Interviewer: The target is a response regulator receiver protein from Cyanobacteriota, possibly just one domain of it: METPENERLVLVIDDQPDHLQIIKRVLAESTVPCQVVAIPSSHQAIEFLHHRGDYCQASRPDLILLDAHLADGDSQTVLLEVKTDNSLRRIPTIILSPTSDQESVISSYQLQCNSYVVEPHDLINLTDVIRVIESFWLNIVTLPSE

The starting design is a 70-residue minibinder: SREEIERRLREVERAFGGRDREALSALRRAVERGNLEAIRVSLAHLKYVAYPPAQPAVAEFRALIERAMQ

Backbone model:
């Protein structure tokens, strides 16, 4: 039997290798077949989402995990791009951030993020958070089709 | 009791004030179906949401569900 059909595609926009390793491991353990595409920059993520350049054959993600602290500092541009495009705005977009300061949370919800989730500094607790995200968004929520 | 579960659901819905719409809709559906495990998973997600004003309501509902599952 070939690999399972691609039922879910999770786009992870995060430039921290330790976080990516954990996210990939947790999602590989999921009972829902999923593929993970990891992109470390806001610019490359926008290219991926619009199927540009090297990403012209990319599939549409079912879920976006967006780190609030990308090195290029532009995670809110990604969120804005997703939520203002009619073809992308229905993709659930979860912000992961180590901070819950009021201004950052308010601005992300004003840009229509689907959830703003605490990202623990230690990797054990990060694993737990990612497992909860996987259980809820891949198993409980009926993800919208386009 | 079912009435107490529905009261806690309404408290959580009010505290989120329209935020996390997908999570709250899933929580309501889980309550309507009496699916304690789906309620537990939905509340576990809401626990990690970085919106402090709603967390007391989430914690009370989680405590109720933990007791119901014993």
């Amino acid at each position: 039997m070939e690999t399972p059909e691609n039922e879910r595609l999770v786009l992870v926009i995060d430039d921290q290798p330790d976080h990516l390793q954990i996210i990939k491991r947790v999602l590989a353990e999921s009972t829902v077949p999923c593929q993970v595409v990891a992109i470390p920059s806001s610019h490359q993520a926008i290219e991926f989402l619009h199927h540009r350049g090297d990403y012209c054959q990319a599939s549409r993600p079912d879920l976006i995990l967006l780190d609030a602290h990308l090195a290029d500092g532009d995670s809110q541009t990604v969120l804005l791009e997703v939520k203002t495009d009619n073809s992308l705005r229905r993709i659930p977009t979860i912000i992961l951030s180590p901070t819950s300061d009021q201004e950052s949370v308010i601005s992300s919800y004003q840009l229509q993020c689907n959830s703003y989730v605490v990202e623990p500094h230690d990797l054990i607790n990060l694993t737990d958070v990612i497992r909860v995200i996987e259980s809820f968004w891949l198993n409980i929520v009926t993800l919208p089709s386009e | 009791s079912r009435e107490e579960i529905e009261r806690r659901l309404r408290e959580v819905e009010r505290a989120f004030g329209g935020r996390d719409r997908e999570a709250l809709s899933a929580l309501r559906r889980a309550v309507e179906r009496g699916n304690l495990e789906a309620i537990r998973v939905s509340l576990a997600h809401l626990k990690y949401v970085a919106y402090p004003p709603a967390q007391p309501a989430v914690a009370e509902f989680r405590a109720l569900i933990e007791r119901a599952m014993q």

How does it sit?

Designer: The binder's third helix lays Val41, Ser42, Ala44, His45 and Tyr48 across a largely hydrophobic target patch that includes Val132, Phe136, Trp137 and Ile140. Its second helix adds Glu22, Ala23 and Ala26 alongside. One binder loop brings Arg19 and Asp20 to the target's Tyr109, while another carries Ala50 along a target strand. These structures, and every effect on binding we discuss, are computed estimates rather than measurements.

Interviewer: What happens with asparagine in place of the binder's Asp20?

Designer: The predicted effect is negative. The aspartate hydrogen-bonds to the target's Tyr109 and Ser115, whereas asparagine holds only Tyr109, and the binder's Ala50 also loses touch with the target's Ser100. A charged carboxylate may suit these two hydroxyl-bearing residues better than a neutral amide does. The starting design remains the parent, the best so far, on which each mutant is built.

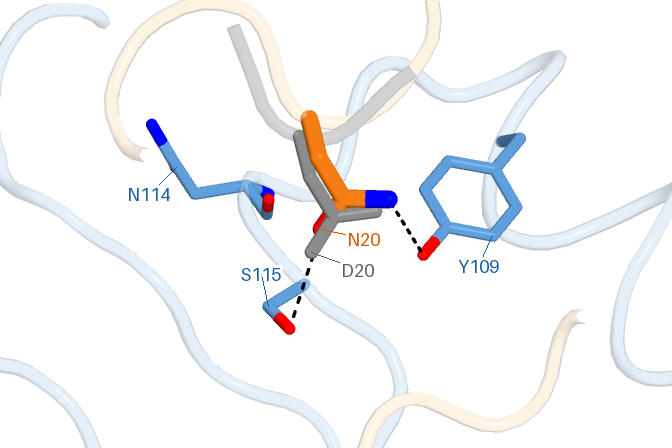
Asparagine in place of Asp20 near the target's Tyr109, Asn114 and Ser115, with the old side chain gray, the new one orange and target residues blue. Here and below, any dashes link polar atoms that lie close in one sampled model; some don't hold up in repeat predictions, and the text doesn't count them.

Interviewer: And histidine in place of Ala50, in the other loop?

Designer: Here the predicted effect is positive. Alanine rests against the target's Ser100 and Tyr116 and makes a backbone hydrogen bond with the latter. Histidine keeps all that, reaches Thr99, Val117 and Val118, and hydrogen-bonds to the backbone of Ser97. Its ring seems to fill space that a methyl group leaves empty, while offering a polar edge to the target's backbone. This mutant becomes the parent.

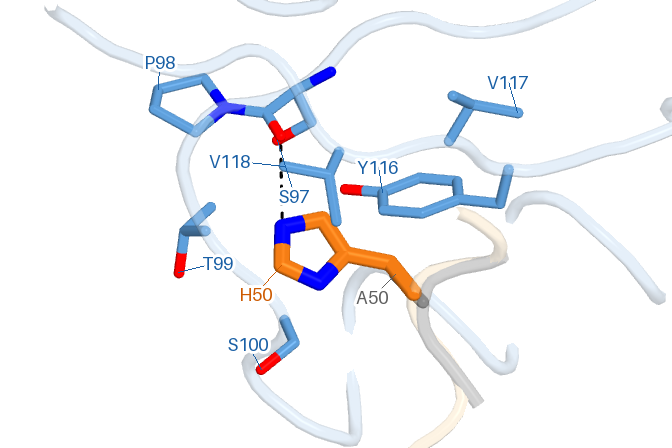
Histidine in place of Ala50, with target residues Ser97 to Ser100 and Tyr116 to Val118.

Interviewer: What about valine in place of Arg19, together with leucine in place of His45?

Designer: The pair has a strongly negative predicted effect, and the binder no longer has a reliable placement. In the parent, Arg19 lies against the target's Tyr109, while His45 touches Phe136 and Trp137 and hydrogen-bonds to the tryptophan. Valine has less reach and leucine cannot make that bond, but this mutant alone cannot apportion the blame.

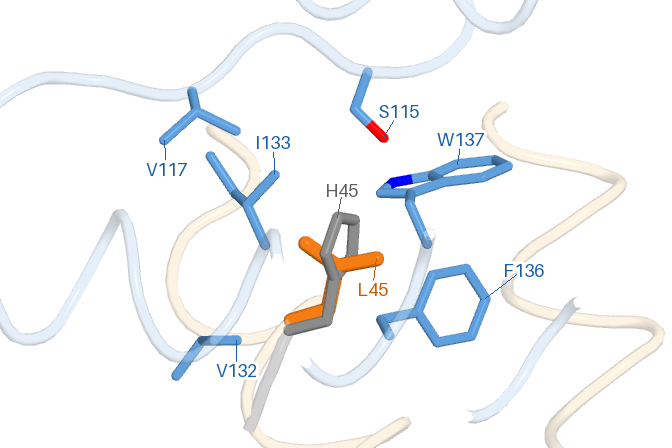
Leucine in place of His45, with the target's Ser115, Val117, Val132, Phe136 and Trp137.

Interviewer: How does glutamine in place of Glu22, on the second helix, fare?

Designer: It comes out negative in the prediction. Glutamine preserves the hydrogen bond to the target's Asn114 and the contact with Trp137, but no longer packs against Asn114. The binder's His50 lets go of the target's Ser97 and Val117 while picking up Val105, and His45 gains a hydrogen bond to Ser115. Removing the charge may shift how the whole binder sits.

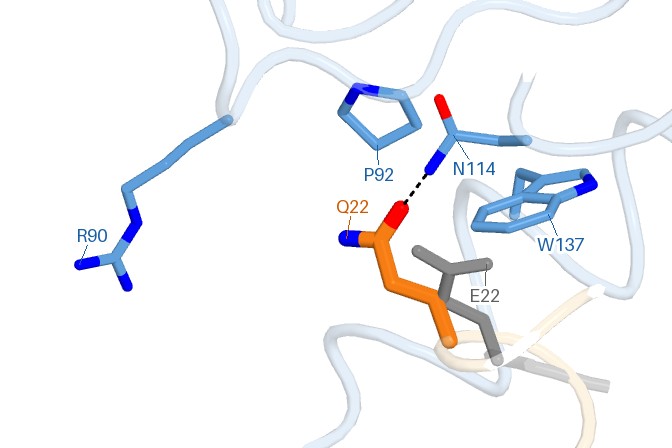
Glutamine in place of Glu22, near the target's Arg90, Pro92, Asn114 and Trp137.

Interviewer: Suppose leucine goes in place of His45 by itself?

Designer: The predicted effect is again strongly negative, with no dependable binding arrangement. So this mutation suffices for a loss like the pair's, and the cost of valine at 19 stays unknown. Leucine is a natural neighbor for aromatic residues, yet this spot appears to need histidine's flat ring, its hydrogen bond to the target's Trp137, or both.

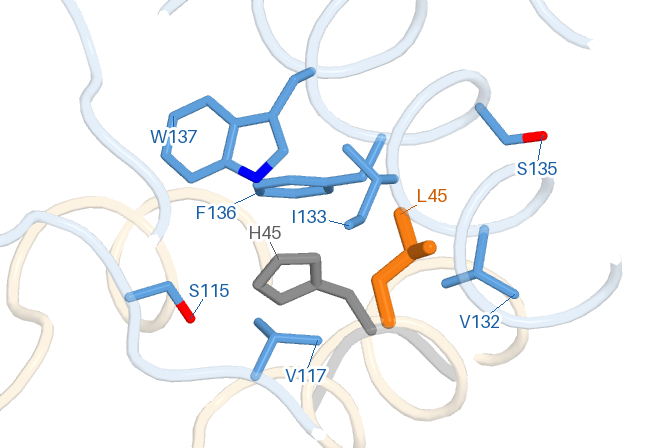
Leucine in place of His45, overlaid on the parent's pose near the target's Val132, Phe136 and Trp137.

Interviewer: Back in the loop, what does tryptophan in place of His50 do?

Designer: Its predicted effect is negative. Tryptophan touches the same target residues as histidine and retains the hydrogen bonds to Ser97 and Tyr116. The only contact lost is elsewhere, between the binder's Arg19 and the target's Tyr109. The local contacts don't explain the result, though the larger ring might nudge the binder without gaining any new partner.

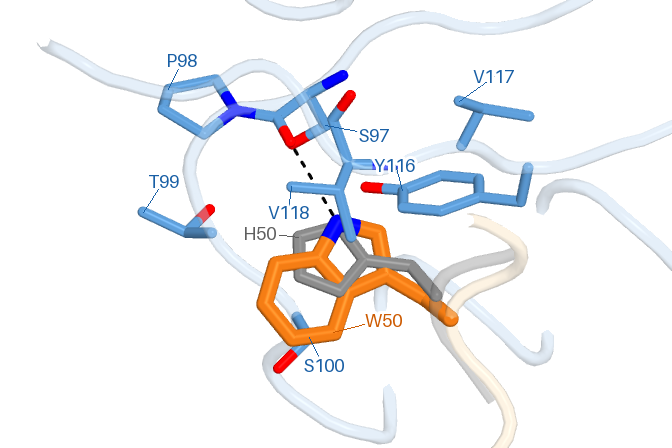
Tryptophan in place of His50, with target residues Ser97 to Ser100 and Tyr116 to Val118.

Interviewer: Take aspartate in place of Asn35, plus proline in place of His50.

Designer: Together they are predicted to have a large negative effect, leaving the binder's position uncertain. Asn35 sits in a loop with no lasting target contact, whereas His50 pairs its backbone with the target's Tyr116. Proline removes the ring, lacks a backbone NH and restricts the loop's shape. That makes it the likelier cause, although neither mutation is isolated.

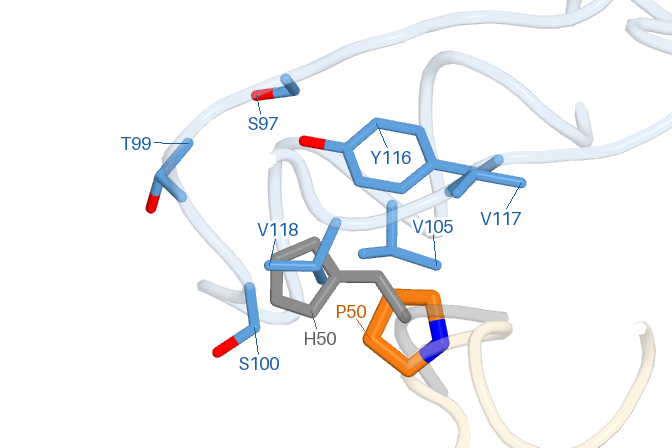
Proline in place of His50, near the target's Ser97, Thr99, Ser100 and Tyr116 to Val118.

Interviewer: What about valine in place of Ala44, on the third helix?

Designer: The prediction is sharply negative, and no trustworthy complex emerges. The parent's alanine sits directly against the target's Val132. Valine adds two methyl groups close to the backbone, probably more than this gap can hold, and it is also less comfortable in a helix.

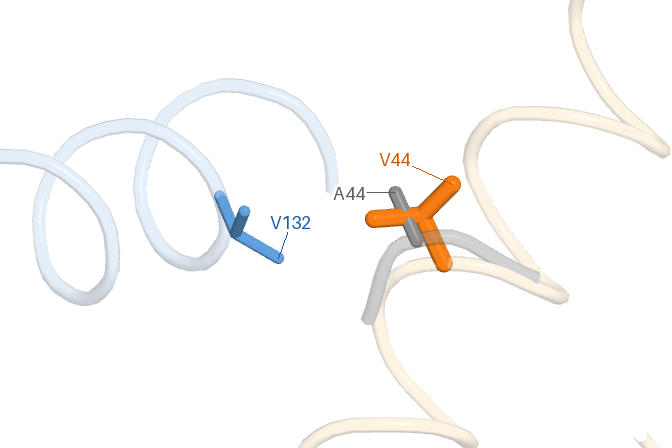
Valine in place of Ala44, beside the target's Val132.

Interviewer: And serine in place of Arg33, on the second helix?

Designer: That has a large negative predicted effect. In the parent, Arg33 forms a salt bridge with Glu146, the last residue of the target sequence. Serine, short and uncharged, makes no persistent target contact. The binder's Asp20 also loses the target's Ser115, and Glu22 its hydrogen bond to Asn114. The arginine may help steady the binder, though a salt bridge to a chain end deserves caution.

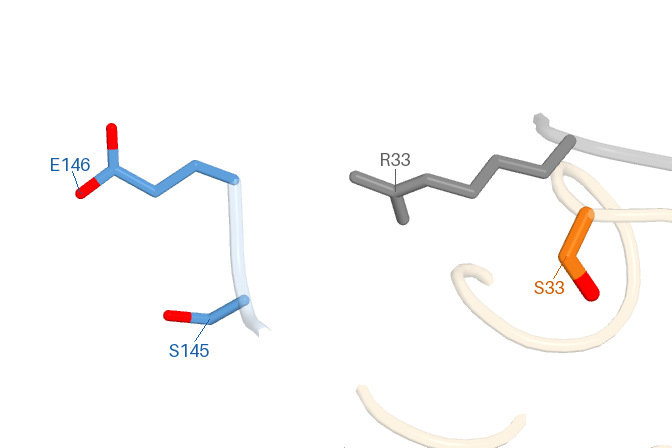
Serine in place of Arg33, with the target's Ser145 and Glu146.

Interviewer: How about aspartate in place of Ala38, with glutamine in place of Pro52?

Designer: Strongly negative is the prediction, with no convincing placement on the target. Ala38 only grazes the target's Ile140, and Pro52, in the fourth helix, has no regular target partner, so the contacts explain little. A charge beside the hydrophobic patch could be costly, or the proline could be shaping the binder just beyond His50. The pair cannot separate these possibilities.

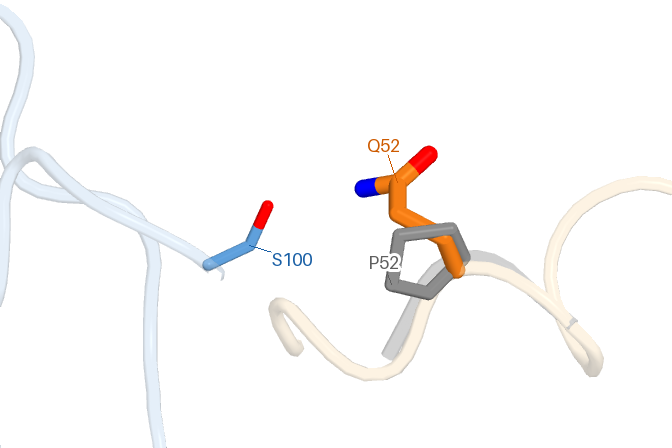
Glutamine in place of Pro52, overlaid on the parent's pose with the target's Ser100.

Interviewer: What does alanine in place of Val41 give?

Designer: A strongly negative predicted effect, with the binder finding no settled position. Valine nestles among the target's Ser135, Phe136 and Ile140. Alanine is two methyl groups smaller and presumably leaves that hollow underfilled. Set beside position 44, this suggests that neighboring spots on one helix face can need quite different sizes.

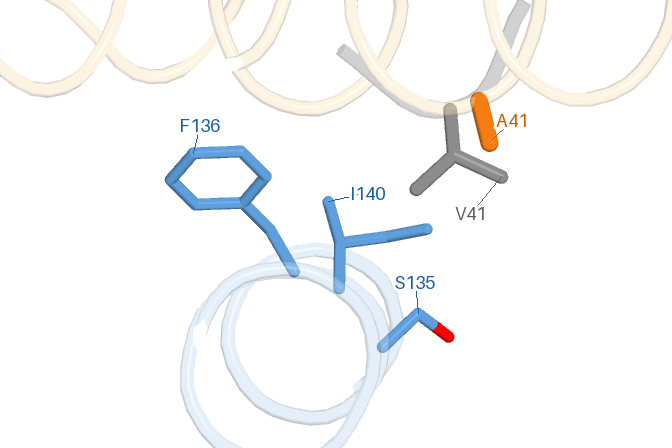
Alanine in place of Val41, overlaid on the parent's pose with the target's Ser135, Phe136 and Ile140.

Interviewer: And serine in place of Glu22?

Designer: The predicted effect is negative by a wide margin. Serine still touches the target's Trp137 but loses Asn114 altogether. The binder's Asp20 loosens against Ser115, and hydrogen bonds disappear between its Tyr48 and the target's Val118, and between its His50 and Ser97. A new bond from His45 to Ser115 does not compensate. Since glutamine costs less than serine, both length and charge seem to matter here.

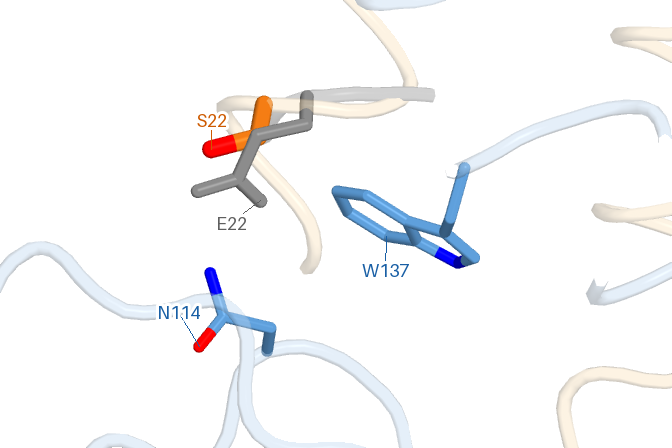
Serine in place of Glu22, with the target's Asn114 and Trp137.

Interviewer: One turn along that helix, what about tryptophan in place of Ala26?

Designer: Its predicted effect is strongly negative. Tryptophan keeps alanine's contact with the target's Phe136 and adds Val141 and Thr142, while the binder's His45 gains a hydrogen bond to Ser115. However, the binder's His50 loses Ser97 and Thr99, and Asp20 no longer packs on Ser115. The bulky ring probably tilts the binder, buying new contacts at the expense of more useful ones.

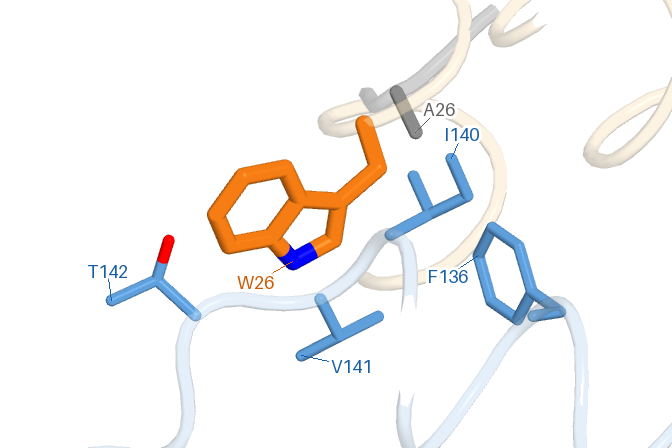
Tryptophan in place of Ala26, with the target's Phe136, Ile140, Val141 and Thr142.

Interviewer: What happens with glutamate in place of Val41?

Designer: The effect is predicted to be heavily negative, and the binder cannot be placed with confidence. Where valine meets the target's Phe136 and Ile140, a carboxylate would have to shed water with little in return. Together with the alanine mutant, this suggests the position needs a side chain that is both nonpolar and big enough.

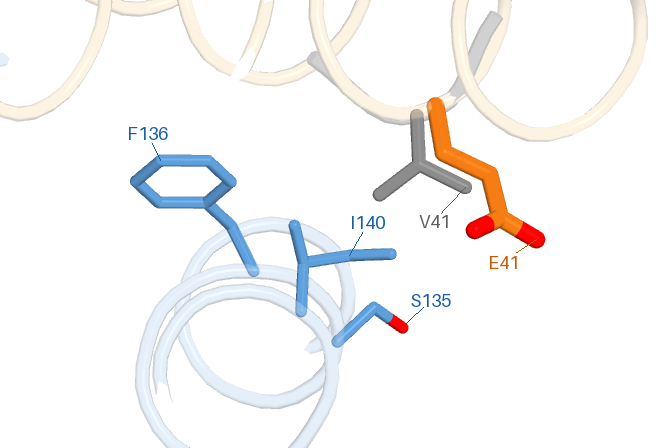
Glutamate in place of Val41, overlaid on the parent's pose with the target's Ser135, Phe136 and Ile140.

Interviewer: Next door, how does threonine in place of Ser42 do?

Designer: The predicted effect is positive. Both residues touch the target's Phe136, and no new partner appears, so the contacts alone don't account for the gain. Threonine keeps the hydroxyl and adds a methyl group, which may fit more snugly against the aromatic ring. The new parent carries Thr42 along with His50.

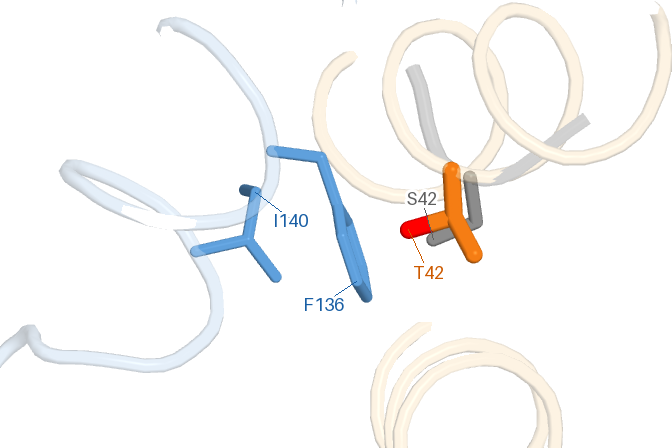
Threonine in place of Ser42, with the target's Phe136 and Ile140.

Interviewer: What about arginine in place of Glu37, combined with isoleucine in place of Val41?

Designer: This pair is positive in the prediction. Glu37 has no stable target contact, and arginine just brushes the target's Ile140. Isoleucine meets the same Ser135, Phe136 and Ile140 as valine, with one more carbon to fill the hollow. That fits the earlier mutants at 41, but the charge reversal at 37 could also contribute, so neither gets sole credit. Both join the parent.

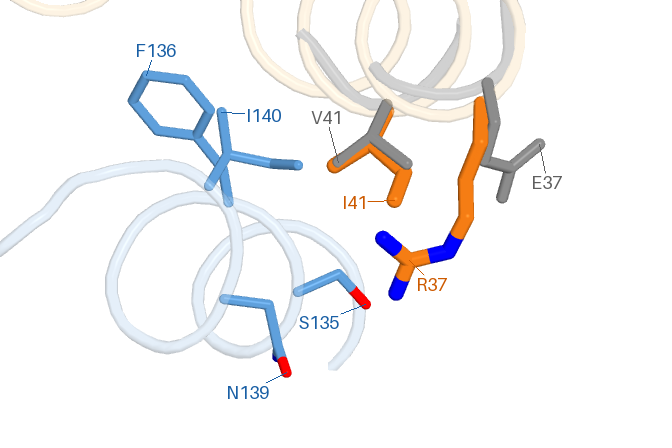
Isoleucine in place of Val41 and arginine in place of Glu37, with the target's Ser135, Phe136, Asn139 and Ile140.

Interviewer: On this parent, what does asparagine in place of Asp20 do?

Designer: Once more the predicted effect is negative. This time asparagine keeps the hydrogen bonds to both Tyr109 and Ser115 on the target, losing only its packing against Tyr109. A missing bond therefore cannot explain both asparagine mutants. What they share is the loss of charge, which may weaken hydrogen bonds even when they persist.

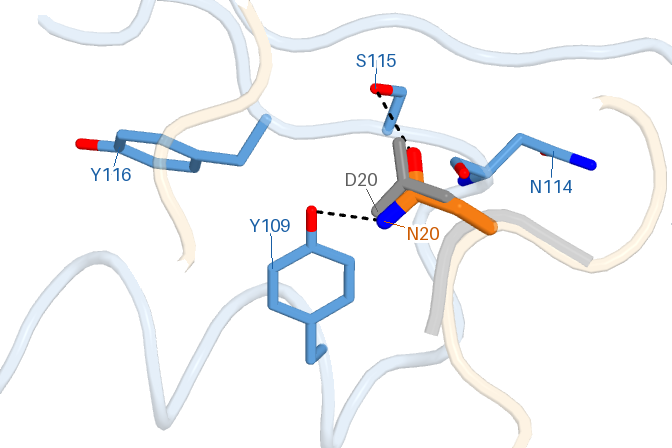
Asparagine in place of Asp20, with the target's Tyr109, Asn114, Ser115 and Tyr116.

Interviewer: Which design comes out best overall?

Designer: The one with arginine in place of Glu37, isoleucine in place of Val41, threonine in place of Ser42 and histidine in place of Ala50. It is predicted to bind far better than the start, with a confidently modelled interface, although its His50 no longer shows the hydrogen bond to the target's Ser97.

Its sequence is: SREEIERRLREVERAFGGRDREALSALRRAVERGNLRAIRITLAHLKYVHYPPAQPAVAEFRALIERAMQ

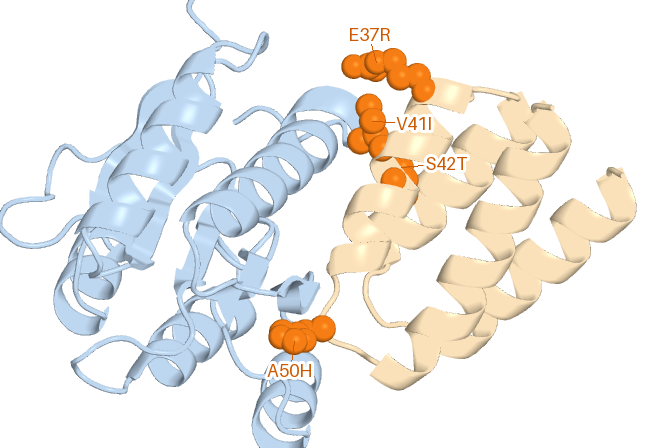
The whole final complex, with the target pale blue, the binder pale orange and side chains that differ from the start as orange spheres.

Interviewer: So what does this target want from a binder?

Designer: The predictions favor a closely fitted cover for the target's Val132, Phe136, Trp137 and Ile140. On the binder, that means a branched hydrophobic residue at 41, threonine at 42, small alanines at 26 and 44, and histidine at 45 to hydrogen-bond with Trp137. Along the target's strand, the binder's Tyr48 and His50 supply backbone hydrogen bonds, with histidine preferred at 50 over alanine or tryptophan. Around the edge, the predictions favor keeping the binder's charges: Asp20 facing the target's Tyr109 and Ser115, Glu22 facing Asn114, and Arg33.

They disfavor shrinking or charging position 41, adding bulk at 26 or 44, putting leucine at 45, neutralizing those edge residues, and probably proline at 50. Extra contacts appear to help only when the rest of the binder can stay seated.